A histidine on one strand of the target, a DUF4440 domain-containing protein from Bacteroidota, stood out because a histidine from the binder both rested against it and hydrogen-bonded to its backbone.

Target sequence: MRFVLYLILLTAPLTALRAQQPETAIKALLEQQIKGWNQGNLETFMQTYWQSDSLVFIGKHGPTYGWQKTLDRYKQSYPDTAAMGKLNFNLLEIRPLSSEVYFVVGKWHLQRTAGDMEGHFTLIIKKIKGAWKIIADHSS

Starting minibinder, 63 residues: MSEDDLSEELADALERIAELAEGDFDSPESRRRLIRLMIQAHARIAGEDGDEDYDFDDDFEEQ

Predicted starting complex, target first:
Amino acid sequence: MRFVLYLILLTAPLTALRAQQPETAIKALLEQQIKGWNQGNLETFMQTYWQSDSLVFIGKHGPTYGWQKTLDRYKQSYPDTAAMGKLNFNLLEIRPLSSEVYFVVGKWHLQRTAGDMEGHFTLIIKKIKGAWKIIADHSS
Amino acid sequence: MSEDDLSEELADALERIAELAEGDFDSPESRRRLIRLMIQAHARIAGEDGDEDYDFDDDFEEQ
Repeated sequence: MRFVLYLILLTAPLTALRAQQPETAIKALLEQQIKGWNQGNLETFMQTYWQSDSLVFIGKHGPTYGWQKTLDRYKQSYPDTAAMGKLNFNLLEIRPLSSEVYFVVGKWHLQRTAGDMEGHFTLIIKKIKGAWKIIADHSS
Repeated sequence: MSEDDLSEELADALERIAELAEGDFDSPESRRRLIRLMIQAHARIAGEDGDEDYDFDDDFEEQ
């Protein structure tokens, strides 16, 4: 009778192991990105991106290809902490496309003394060598 | 946005994105396809005006 509980515990879904949860890990990745930005450290911010020549970043000036070129563009656009401001996200959707690929929708907001900025982002986040990385980013 | 408002056309675009993302998309052609699909998906989500003006293949405006 109560020994059925042992079978349930033994057959308990590995959901807790799998629930190092793509959604939880993706939220943690995006928190890491915000923290890097708010520390004024674009290289820490860029660690959340796939470090590859195949990275796709689409900004208001069009596409940029590759991790290094994207970092260089951020350095040009945000030369100091006043320009960077304080970043926050409002996550609207975290959607699995496969077990290893997610589509994320959100709004970004940049609090700056010179005037706030805001927009939308859509991300493709893929599990690469055991870590979740942004492989494509469209930010407007 | 409610959980199931994804249109069939957006769902088809996202399925194609997933296929590209599972591959290596290291060819110029596969990257261009990914960019077009990303722009389409973003425009549907951000509304009518977002980055709809950036749907051409020679977007090297970073000069």

That pair was target H138 and binder H42. The binder's second helix carried H42 across the target's strands, while its first helix covered target L97, V101 and F103. All structures and outcomes here are computed predictions, plausible but untested by experiment.

## Mutant 1: M38T

For M38T, we'd expect far weaker binding than the starting design's. In helix 2, M38 had lain against target I124, A136 and D137. The mutant could not be placed reliably, perhaps because the shorter, more polar threonine left that patch uncovered in this background.

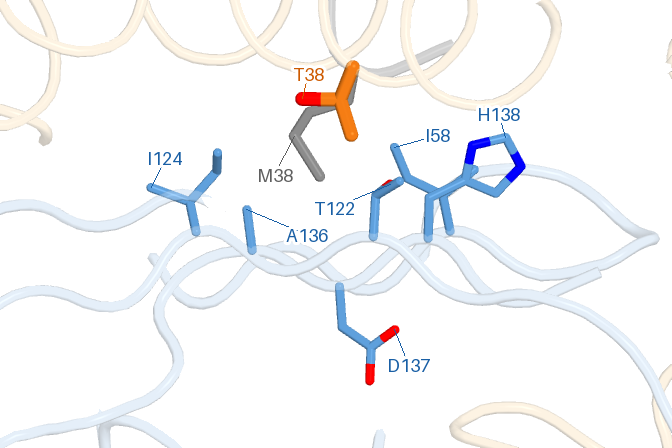
M38T, with the old side chain gray, the new one orange, and target residues including I124, A136 and D137 blue. The close-ups each come from a single predicted structure, whose polar contacts are dashed; the text goes by what most predictions agree on, which may be fewer bonds.

## Mutant 2: I35A

I35A probably left the binder holding the target more tightly, and it became the current lead. This helix 2 position gave up target V56 and I58 but kept P63 and Y65. Binder L34 now reached target V56 and A136, and binder R31 bonded to the backbone of target D53, suggesting that a smaller side chain let the helix settle better.

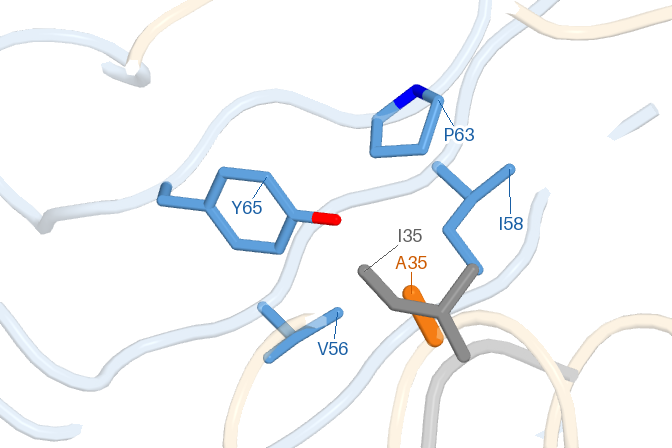
I35A beside target V56, I58, P63 and Y65.

## Mutant 3: L14T, A18K, L34F

With L14T, A18K and L34F in place, predicted binding was far looser than the current lead's. Both helix 1 positions still touched target L97, but now offered polar groups to a greasy surface. In helix 2, F34 traded target V56 and A136 for I135. Any of the three could have been responsible.

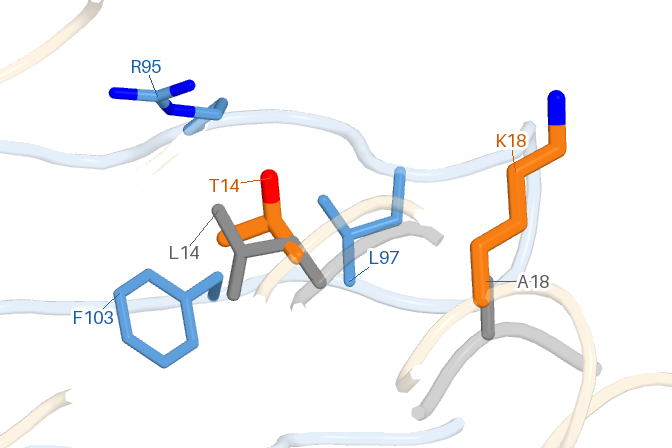
L14T and A18K near target R95, L97 and F103.

## Mutant 4: M1S, F25Y, M38Y

For M1S, F25Y and M38Y together, we'd expect much weaker binding. Binder M1 had only grazed target R95, but loop residue F25 had covered target W50 and I135, and M38 the patch around target I124. No dependable pose emerged, so crowding by a rigid tyrosine at 38 was only a guess.

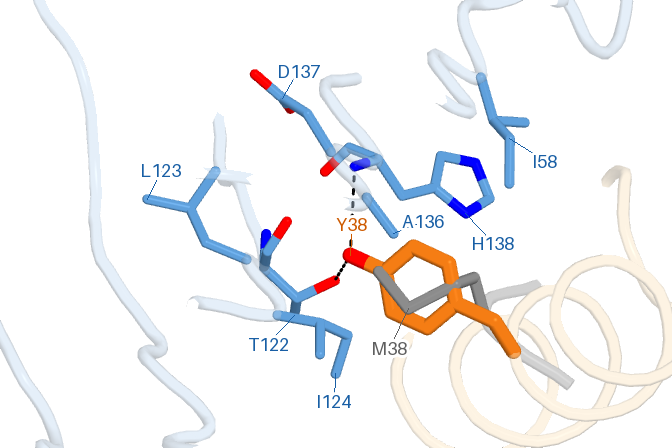
M38Y among target L123, I124, A136 and D137.

## Mutant 5: M1W, L6E, R31N

M1W, L6E and R31N probably loosened binding. Both N-terminal positions lost touch with target R95, despite glutamate's complementary charge. In helix 2, N31 stayed against target S54 and Y65 but lacked arginine's bond to the target D53 backbone, plausibly for want of reach. These effects could not be separated.

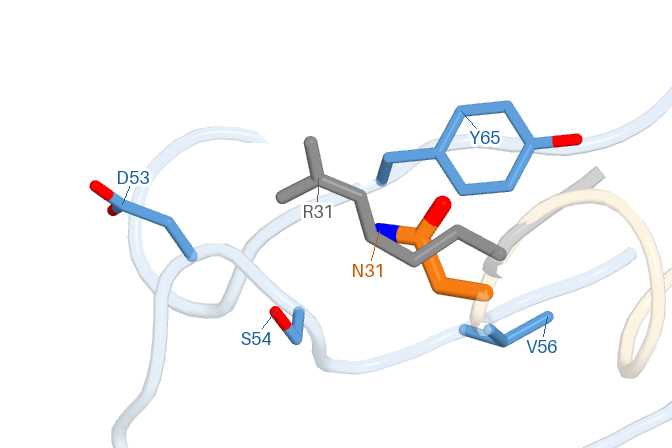
R31N with target D53, S54, V56 and Y65.

## Mutant 6: E22D, M38T, I45V

Once E22D, M38T and I45V went in, the binder was predicted to bind more tightly, and this became the current lead, with I35A retained. In helix 1, D22 kept the hydrogen bond to target S98 and added a salt bridge to target K126. In helix 2, T38 left the methionine's patch for target I58, and V45 exchanged target T122 for F103 while keeping V105.

M38T alone had fared badly beside binder I35. Perhaps A35, having vacated target I58, made room for it, but no single mutation could be given the credit.

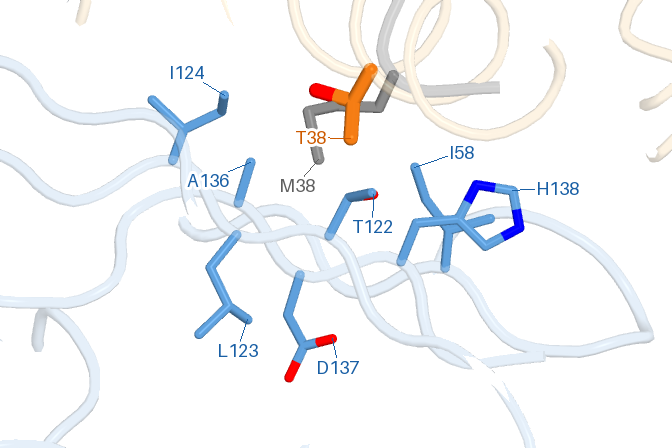
M38T with target I58, I124, A136 and D137.

## Mutant 7: S2V, R32K, L34F

For S2V, R32K and L34F, expected binding fell below the current lead's. Binder positions 2 and 32 had hardly engaged the target. F34 swapped target V56 for I124, while binder D22 and F25 lost their contacts with target K126. Both mutants carrying L34F suffered, hinting that the ring was too bulky, though it was never tested alone.

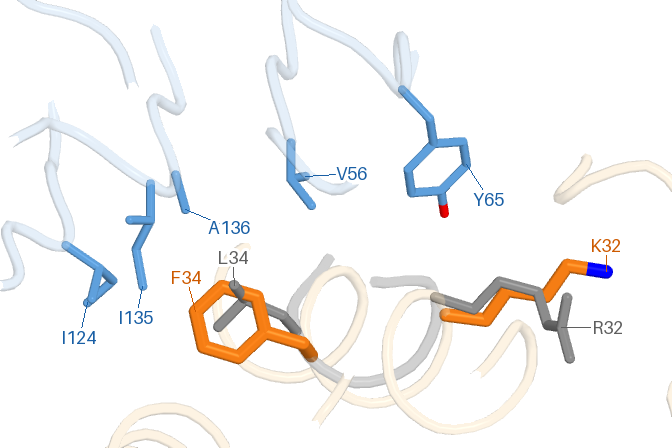
L34F and R32K near target V56, Y65, I124 and I135.

## Mutant 8: E62D

E62D probably left binding just as tight, and was not kept. In the binder's C-terminal tail, glutamate had no lasting partner and aspartate merely brushed target K69, so little seemed at stake.

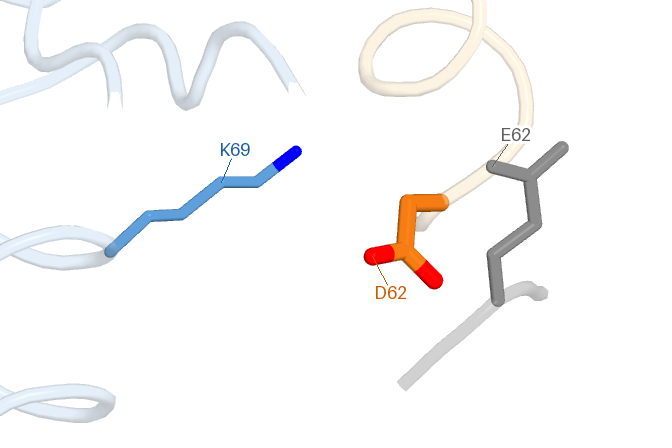
E62D near target K69, with the old binder overlaid on the new pose.

## Mutant 9: E61D

With E61D, the modelled binder bound as before, and the current lead stood. Neither acid held on to the target from this tail position, and the charge was unchanged.

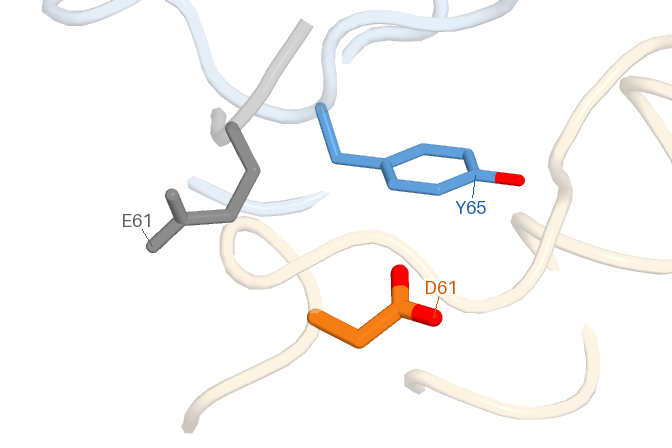
E61D and target Y65, with the old binder superposed on the new pose.

## Mutant 10: A18V, A35D, A41I

For A18V, A35D and A41I, we'd expect a large drop in affinity. These helical alanines had sat against target L97, Y65 and F103, respectively. The mutant found no trustworthy pose. Branched side chains may have crowded the interface, or aspartate may have put a charge where water could not reach it.

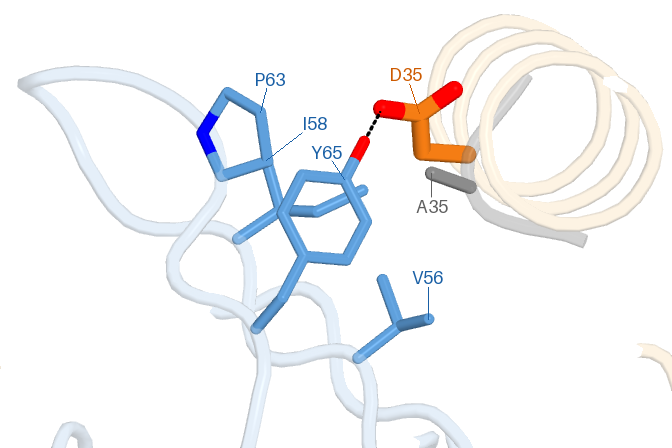
A35D beside target V56, I58, P63 and Y65.

## Mutant 11: R31H

R31H probably left the binder binding far less tightly. Histidine hydrogen-bonded to target S54 instead of the D53 backbone, and more distant contacts with target R95 and K126 lapsed. As with asparagine, the likely shortcoming was that it could not match arginine's long reach as a hydrogen-bond donor.

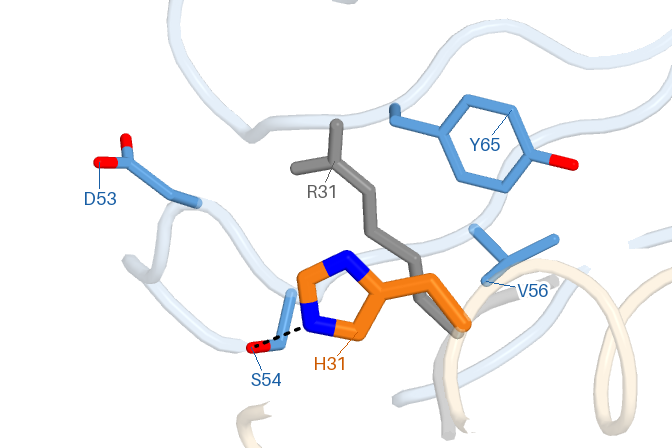
R31H with target D53, S54 and Y65.

## Mutant 12: R16E

After R16E, predicted binding was much as before, and the mutation was set aside. This helix 1 position made no stable target contact with either charge, presumably why the reversal was tolerated.

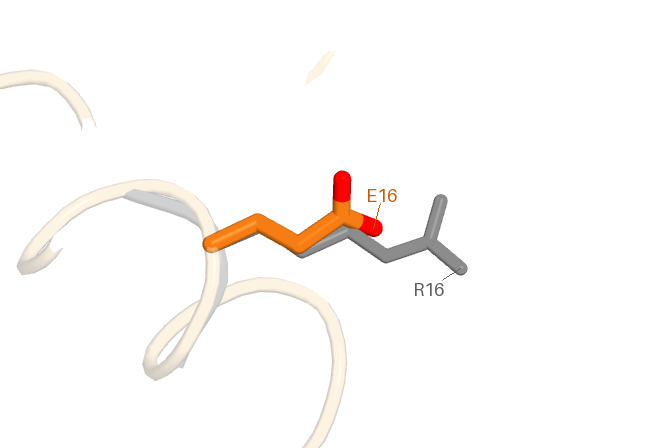
R16E, with no target residue near enough to draw.

## Mutant 13: L6R, D26G, A46T

For L6R, D26G and A46T, we'd expect binding on par with the current lead, which stayed. Binder R6 let go of target R95, but binder L14 picked it up. In the loop between the helices, G26 lost target W50 and S52 yet held S54 through a backbone hydrogen bond. Binder T46 still met target H120. Gains and losses may have balanced.

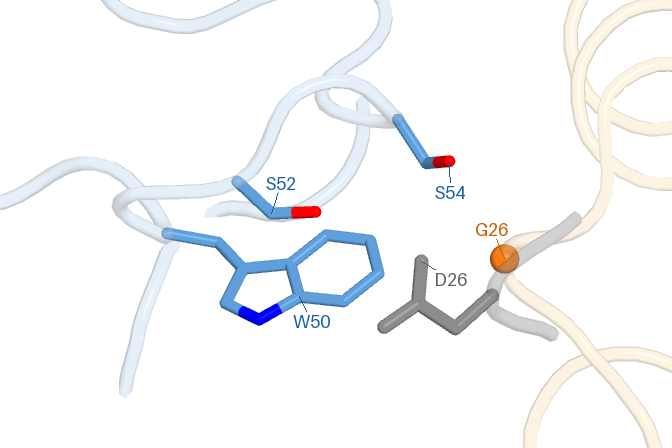
D26G beside target W50, S52 and S54.

## Mutant 14: F25I

F25I probably made little difference to affinity and was not carried forward. Isoleucine stayed on target W50 and exchanged K126 and I128 for I135, so an aliphatic group apparently served as well as a ring. Binder D22 lost its salt bridge without evident cost.

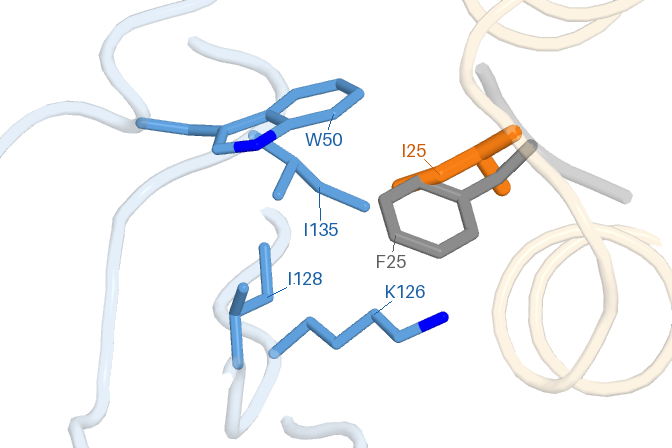
F25I among target W50, K126, I128 and I135.

## Mutant 15: D26Y, I39F, Y54L

Once D26Y, I39F and Y54L were introduced, computed binding loosened. Binder Y26 lost the hydrogen bond to target S52, and F39 put more bulk against the same target I58 and H138. In the tail, L54 only skimmed target G62, where tyrosine had spanned H61 to P63. Since G26 had also lost target S52 without a net penalty, the other two mutations seemed likelier causes.

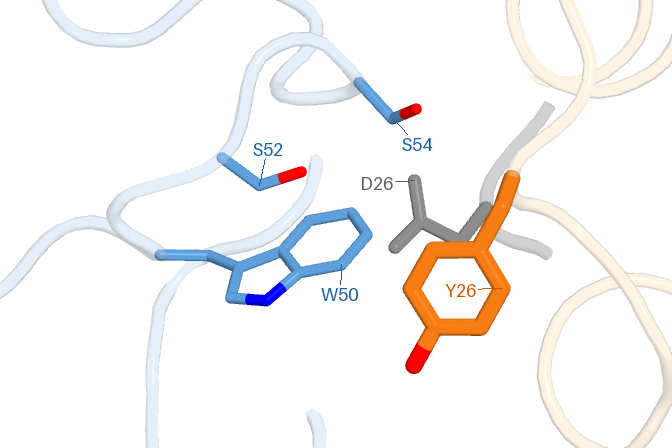
D26Y beside target W50, S52 and S54.

## Mutant 16: F25V, D26G, A46T

For F25V, D26G and A46T, expected binding roughly matched the current lead's, so the lead stayed. Binder V25 retained only target W50, G26 made a backbone bond to target S54, and T46 remained on target H120. Those reduced loop contacts apparently sufficed.

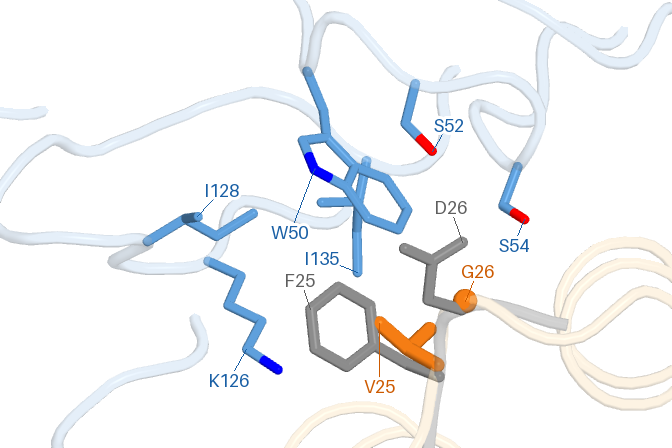
F25V and D26G near target W50, S54, K126 and I128.

## Mutant 17: E48K

E48K probably left the binder about as tightly bound, and was not retained. This loop position lost its hydrogen bond to target S140, the pose shifted, and binder Y54 left target H61, G62 and P63. Binder R32 gained target Y65, but the contacts did not really explain why the losses cost so little.

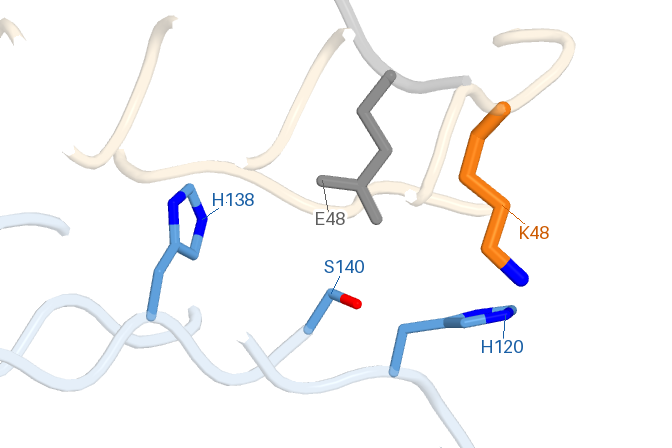
E48K near target H120, H138 and S140.

## Mutant 18: F60Y

With F60Y, predicted binding was essentially unchanged, and the current lead stood. Phenylalanine had just grazed target K69, whereas tyrosine leaned on target H61 and hydrogen-bonded to it. In a presumably mobile tail, such a bond may barely repay the cost of ordering the chain.

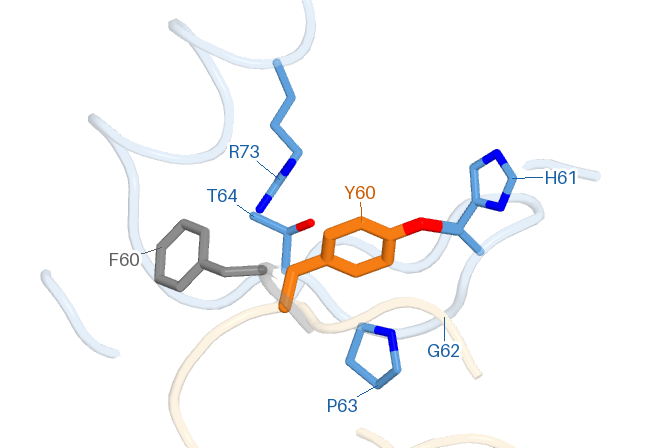
F60Y near target H61, G62 and P63, with the old binder overlaid on the new pose.

## What this target wants

The best design was mutant 6, carrying E22D, I35A, M38T and I45V, and it was predicted to bind far better than the start.

Its sequence: MSEDDLSEELADALERIAELADGDFDSPESRRRLARLTIQAHARVAGEDGDEDYDFDDDFEEQ

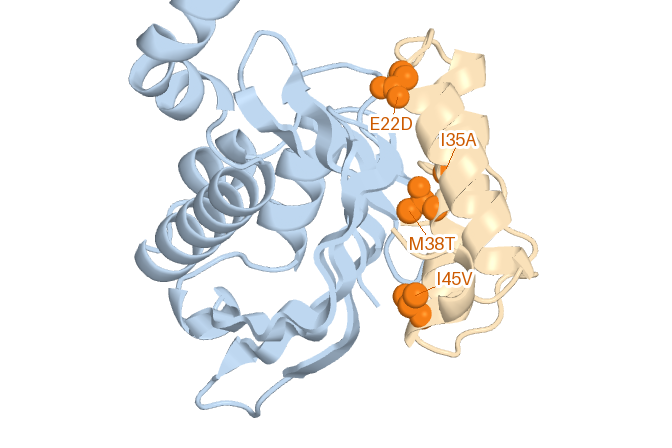
The final complex, with the target pale blue, the binder pale orange and the side chains changed from the start as orange spheres.

The predictions favored compact, mostly nonpolar helical faces against the target's strands: binder L14, I17 and A18 on target L97, binder A41 and V45 on target F103, and binder L34 on target V56. The clearest single-residue preferences were alanine over isoleucine at binder position 35 and arginine at 31, reaching the target D53 backbone. Threonine at 38 succeeded only alongside the other retained mutations. Binder H42 bonded to target T122, H138 and S140, though its importance was never tested.

Binder position 25 accepted several hydrophobic side chains against target W50, and positions 16, 48 and 60 to 62 tolerated the changes tried. The predictions argued against shortening R31 and, less certainly because the mutations came in groups, against aromatic rings at 34, 38 or 39, polar groups at 14 and 18, and bulk or charge in place of the alanines at 18, 35 and 41.